User: The target is the sulfurtransferase complex subunit TusB from Methanothermobacter.

Target sequence: MGSVGFLVTKSPSELSFKTFLDLLDIWCEEYLKVYLISNGIYAAMEGNRYSHTIREISRTGNVFARKEDLMARGITREMLIDGVEVLEGLDRVVVDIMENLDMVFTF

Starting binder: MDKIKESYRGAWKILSDNLHDEEWYRNAVNGLMGMIKADEEAGIKFYEEDKEDIKKKVRGEDMEILLDVIEEQKKKYEKKLKKLQ

Here is the predicted structure of the unmutated complex.
């Protein structure tokens, strides 16, 4: 089984977000990384309709929210689900896509 | 190995249920190729078992690329088996 990355650009309110979660469930026991960028960072916030699911995944440090997107929307660390790591820039994402991940899904 | 193949089948089912959107179609085809590349043995078995469904849903140009990926993976798997002998 390969390693899987999810690059999530759409918010929890969008239809495709449910499909992302269904795919995620297939690989929840494997090496995976979830990068929340653009409007996808709303999934990192406490109180979203899927926050229980995101909290479970983030316990192992697999969920990342891009700092620049959080700042652009006025979202502070206190508003985030515990366990979500804040990333500066996209350098780690690019390295993972090119070197460490076998599959990348974009939503 | 059967577990990995079944995971690939499950993912393909989810992806292929959403092919009405062009962005989603592209995501599905890219995911299909990624799954086949990730594990030569499981990827080849998944493809061979589900190829009729894949052929029905994947457009001709993308299907040509996919077949090239499958052939490359078969060669890699054959080399891997020879090294183990």
């Amino acid at each position: 089984m390969g390693s899987v990355g999810f690059l999530v650009t759409k918010s929890p309110s969008e239809l495709s977000f449910k499909t992302f979660l269904d795919l995620l469930d297939i690989w929840c026991e494997e090496y995976l990384k979830v990068y929340l960028i653009s409007n996808g960072i709303y999934a990192a916030m406490e109180g979203n309709r899927y926050s229980h699911t995101i909290r479970e995944i983030s316990r192992t440090g697999n969920v990342f929210a891009r700092k620049e997107d959080l700042m652009a929307r006025g979202i502070t660390r206190e508003m985030l689900i515990d366990g979500v790591e804040v990333l500066e820039g996209l350098d780690r994402v690019v390295v993972d896509i090119m070197e460490n991940l076998d599959m990348v899904f974009t939503f | 190995m059967d577990k990995i193949k079944e995971s690939y089948r499950g993912a393909w089912k989810i992806l292929s249920d959403n092919l009405h959107d062009e962005e989603w179609y592209r995501n599905a085809v890219n995911g299909l190729m990624g799954m086949i590349k990730a594990d030569e043995e499981a990827g080849i078995k998944f493809y061979e078992e589900d190829k009729e469904d894949i052929k029905k849903k994947v457009r001709g140009e993308d299907m040509e690329i996919l077949l090239d990926v499958i052939e490359e993976q078969k060669k890699k798997y054959e080399k891997k088996l020879k090294k183990l002998q």

All structures and binding effects here are computed, not measured.

The first trial is S7→K, at a serine in the binder's first helix that grazes target M1 and I26. What's the binding verdict?

Reply: Unfavorable: weaker predicted binding, with no reliable bound pose. Lysine may be too long for this spot. The starting design stays.

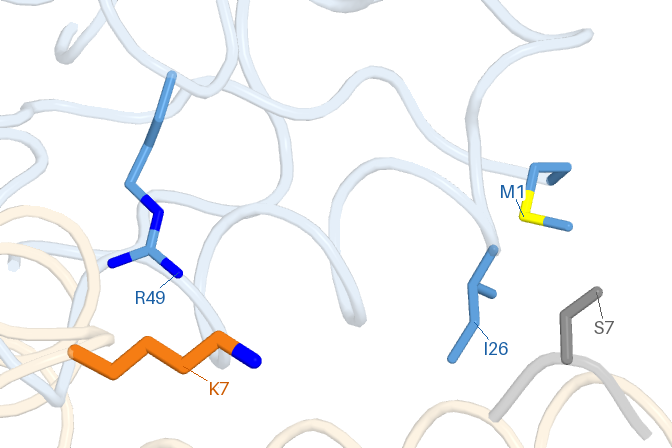
S7→K laid onto the earlier pose, with the old side chain gray, the new one orange and target M1, I26 and R49 blue. Each close-up shows one of several predicted models, with close polar atoms joined by dashes; only those that persist from model to model count as bonds in the text.

User: Binder L15, in the same helix, rests against target L23 and F105. How does L15→I look for binding?

Reply: Poor; predicted binding deteriorates, and the binder's placement becomes uncertain. Isoleucine is also hydrophobic, but it branches closer to the backbone, which probably suits this surface less well.

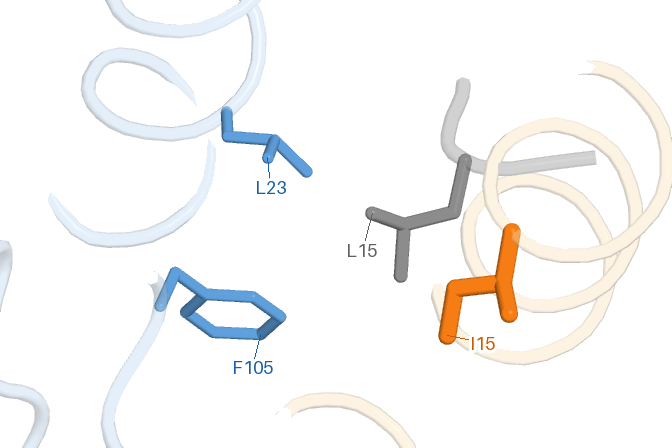
L15→I laid onto the earlier pose, beside target L23 and F105.

User: Binder A11, in the first helix, touches target W27. Say what A11→S does to the interaction.

Reply: It is predicted to tighten the interaction greatly, giving the best design so far. Serine hydrogen-bonds to target W27 and touches target L23. Binder Y8 gains contact with target W27, and binder L15 with target F107, while binder W24 trades target F107 for target L15. A small hydroxyl probably supplies a partner for the tryptophan's ring NH without crowding it.

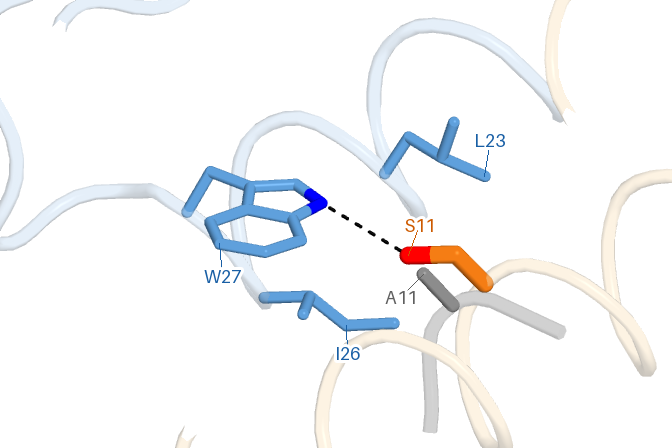
A11→S with target L23, I26 and W27.

User: With S11 carried forward, binder S7 lies against target W27. Evaluate S7→K against this new best design.

Reply: It probably underperforms by a wide margin, and no dependable pose emerges. Lysine fares badly in both backgrounds, suggesting little tolerance here for a long, charged side chain.

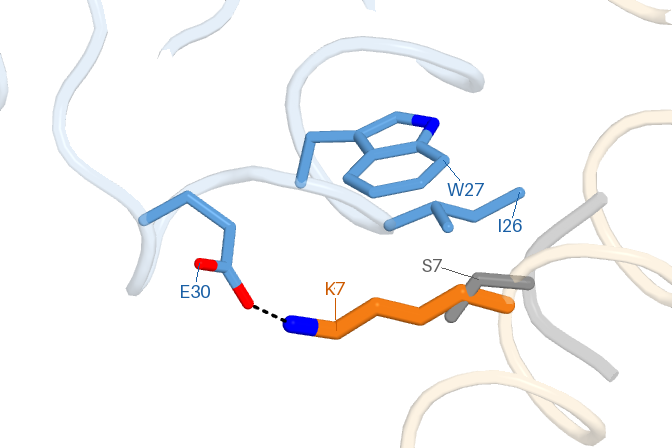
S7→K with target I26, W27 and E30.

User: Binder W24, in the second helix, contacts target L15 and S16. What's the verdict on W24→I?

Reply: Unfavorable: much weaker predicted binding. Isoleucine makes no lasting target contact, and binder S11 loses target L23. It may lack both the reach to cover this patch and a polar group to bond with it.

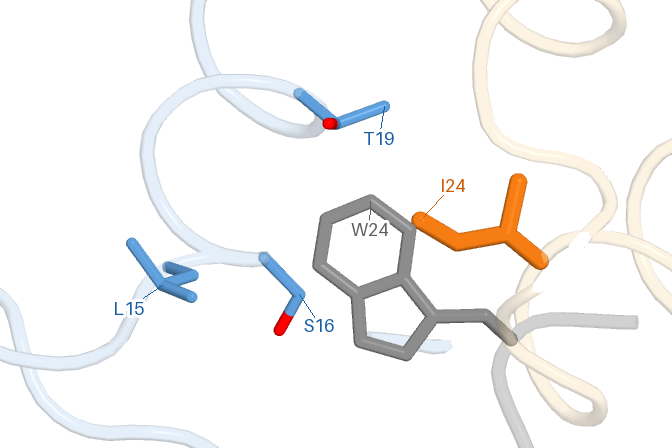
W24→I with target L15, S16 and T19.

User: Binder I14, in the first helix, sits against target D22, L23 and I26. How does I14→L look?

Reply: Very poor; modelled binding deteriorates sharply, with no well-defined pose. The two side chains are the same size, so isoleucine's shape probably matters against this target helix.

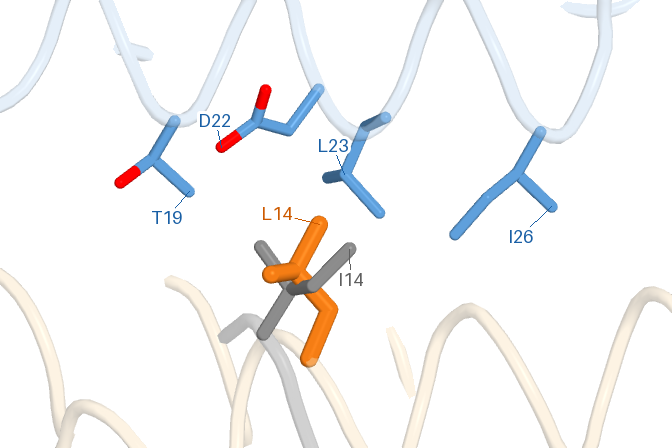
I14→L with target T19, D22, L23 and I26.

User: Binder G10, in the first helix, only brushes target I26. Say what G10→K does to the interaction.

Reply: It tightens the predicted interaction and joins S11 in the best design so far. Lysine lies against target I26, and binder I14 gains target T19, although binder N27 loses its hydrogen bond to the backbone of target T106. Lysine's hydrocarbon stem probably covers a surface that glycine left open, and it may also steady the helix.

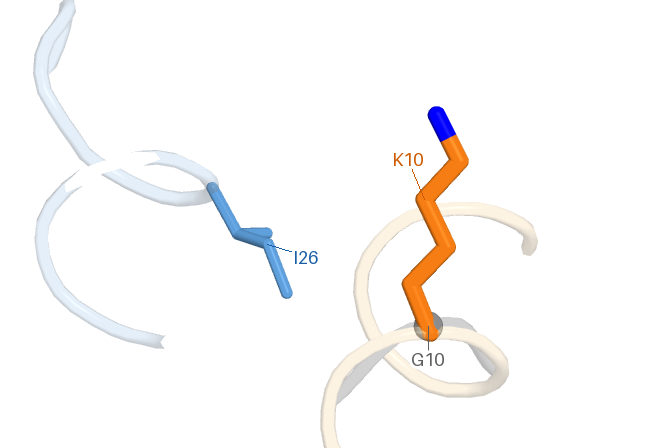
G10→K with target I26.

User: Binder W24 now touches target L15, S16 and T19. Evaluate W24→D against the best design so far.

Reply: It probably outperforms that design, so D24 is carried forward. Aspartate hydrogen-bonds to target S16, and binder H20 takes up contact with target L15, while binder I14 loses target T19. A short, charged hydrogen-bond acceptor seems to suit this patch better than a bulky ring.

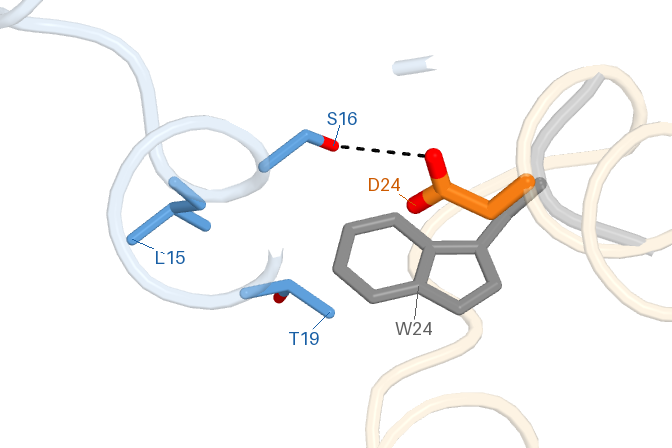
W24→D with target L15, S16 and T19.

User: Binder S11 touches target L23 and hydrogen-bonds to target W27. What's the verdict on S11→V?

Reply: Unfavorable: far weaker computed binding. Valine contacts target L23, I26, W27 and F105, and binder D24 gains a salt bridge to target K10. However, the serine's hydrogen bond disappears, binder S7 and Y8 lose target W27, and binder A38 loses target M103. The added bulk may hold its neighbors off the target.

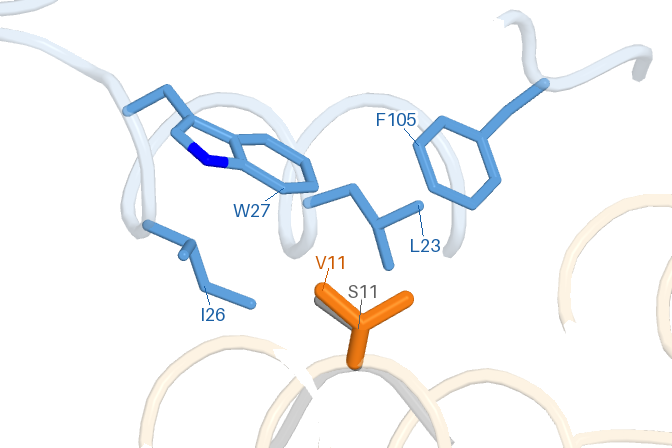
S11→V with target L23, I26, W27 and F105.

User: Binder I4, early in the first helix, leans on target M1. How does I4→V look?

Reply: Unremarkable, with predicted binding about unchanged. The shorter valine hardly reaches target M1, suggesting that this contact contributes little. Binder I4 stays.

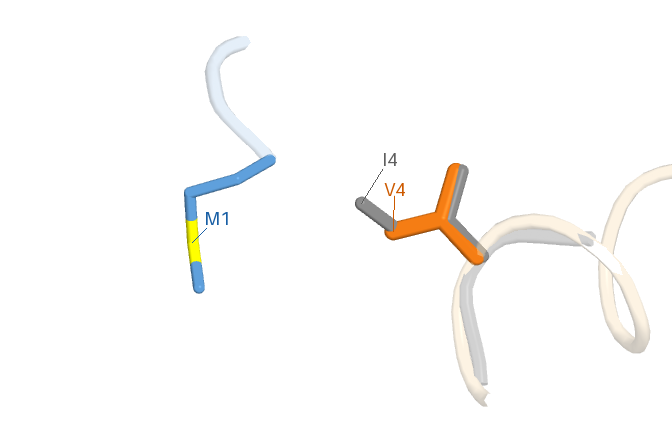
I4→V with target M1.

User: Binder L15 now contacts target L23, F105 and F107. Say what L15→R does to the interaction.

Reply: It is expected to loosen the interaction severely, leaving no trustworthy pose. Burying a charge among these hydrophobic side chains is the likely cost.

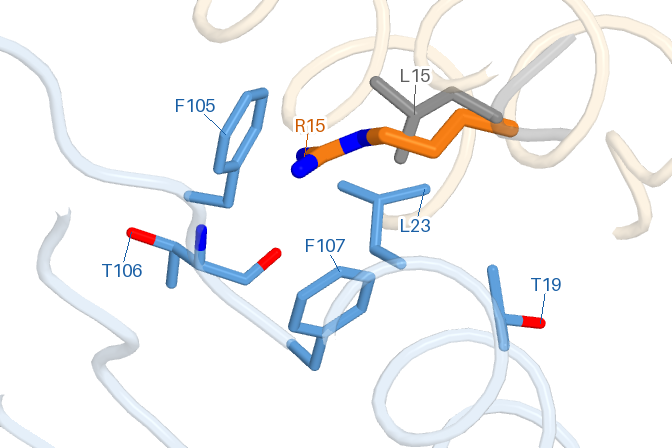
L15→R laid onto the earlier pose, with target T19, L23, F105, T106 and F107.

User: Binder S11 still touches target L23 and bonds to target W27. Evaluate S11→M against the best design so far.

Reply: It probably falls far short. Methionine reaches target L23, I26, W27, M103 and F105, and binder M35 gains target M103. Yet the hydrogen bond is gone, binder Y8 loses target W27, and binder K10 loses target I26. As with valine, broader hydrophobic contact apparently cannot replace a small polar fit.

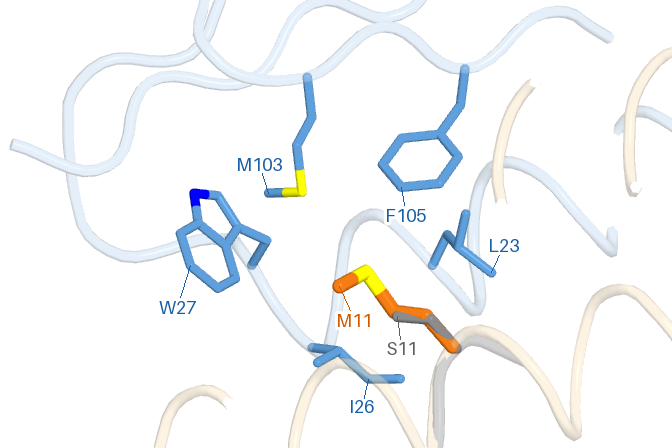
S11→M with target L23, I26, W27, M103 and F105.

User: Binder D24 hydrogen-bonds to target S16. What's the verdict on D24→N?

Reply: Unfavorable: weaker predicted binding. Asparagine keeps no stable contact, and binder H20 loses target L15. Since the size hardly changes, aspartate's charged carboxylate may be what matters.

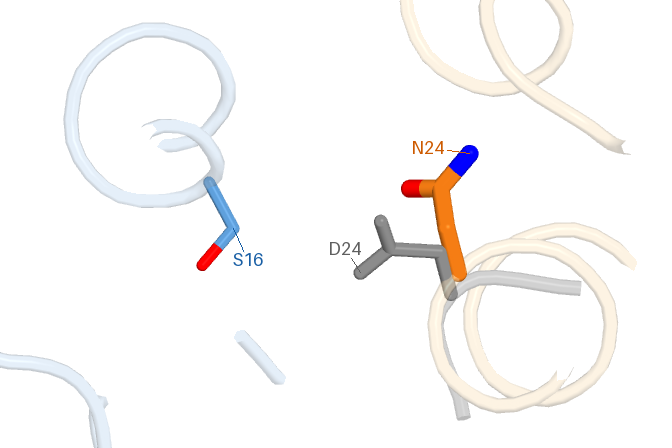
D24→N with target S16.

User: Binder I14 lies along target D22, L23 and I26. How does I14→K look?

Reply: Very poor; computed binding falls steeply. Lysine still touches target D22 and L23 and forms a salt bridge with that aspartate, but it loses target I26. The pose shifts, and binder D24 loses its bond to target S16. The charge pair seems unable to make up for isoleucine's fit.

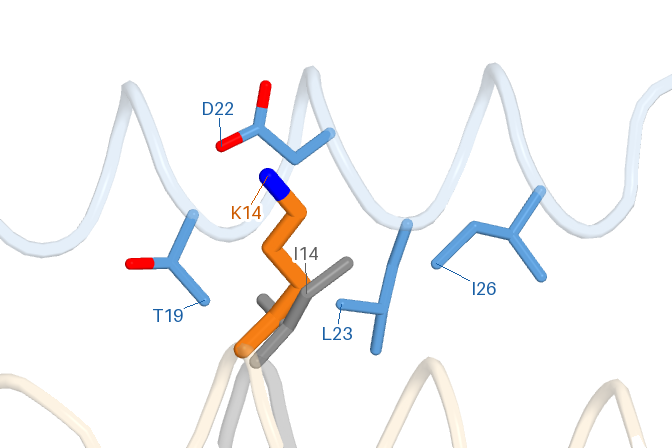
I14→K with target T19, D22, L23 and I26.

User: Binder N30, in the second helix, has no persistent target contact. Say what N30→I does to the interaction.

Reply: Nothing notable; the predicted interaction holds. Isoleucine does not engage the target either, which probably explains the indifference. Binder N30 stays.

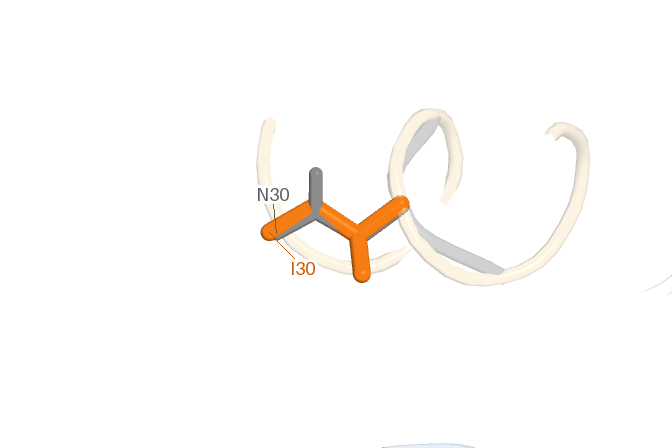
N30→I, with no target residue close enough to draw.

User: Binder L15 remains against target L23, F105 and F107. Evaluate L15→M against the best design so far.

Reply: It probably matches that design, so leucine stays. Methionine keeps target L23 and F105 but loses target F107. Its flexible, nonpolar chain seems to adapt where isoleucine and arginine do not.

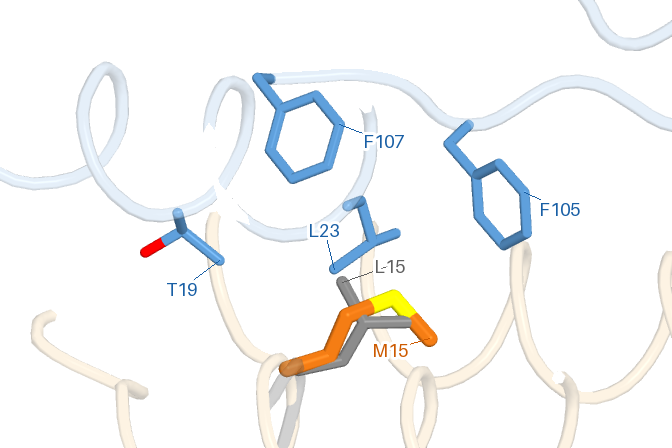
L15→M with target T19, L23, F105 and F107.

User: Binder D24 still bonds to target S16. What's the verdict on D24→Q?

Reply: Unfavorable: weaker modelled binding. Glutamine keeps that hydrogen bond, and binder N27 regains its bond to the backbone of target T106, but binder H20 loses target L15. Hydrogen bonding alone therefore does not explain aspartate's advantage. Its charge or the neighboring histidine contact, both absent with either amide, may contribute.

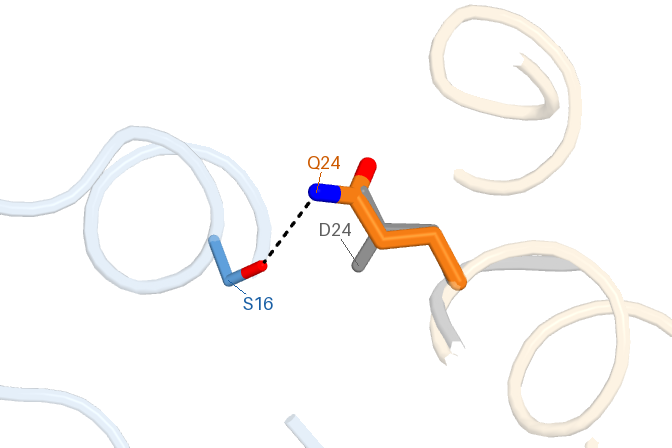
D24→Q with target S16.

User: Which design comes out best overall?

Reply: The one carrying G10→K + A11→S + W24→D, which is predicted to bind far better than the start, with a confidently modelled interface.

Final binder: MDKIKESYRKSWKILSDNLHDEEDYRNAVNGLMGMIKADEEAGIKFYEEDKEDIKKKVRGEDMEILLDVIEEQKKKYEKKLKKLQ

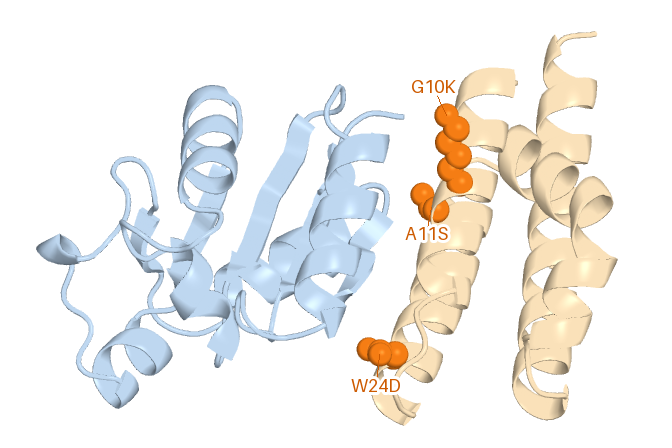
The final complex, with the target pale blue, the binder pale orange and the side chains that differ from the start as orange spheres.

User: What does this target want from a binder?

Reply: The predictions favor a first helix fitted closely to target L23, I26, W27 and F105. On the binder, that means a small hydrogen-bonding serine at position 11, isoleucine at 14, leucine or methionine at 15, and lysine rather than glycine at 10. In the second helix, they favor aspartate at 24, facing target S16. Salt bridges from binder K3 to target E29 and binder E23 to target K10 also appear, though no trial tests them. Binder positions 4 and 30 tolerate the replacements tried.

The predictions disfavor lysine at binder position 7, larger hydrophobic residues at 11, leucine or lysine at 14, isoleucine or arginine at 15, and hydrophobic or amide side chains at 24. Extra contacts are a poor guide here when they come at the expense of neighboring ones.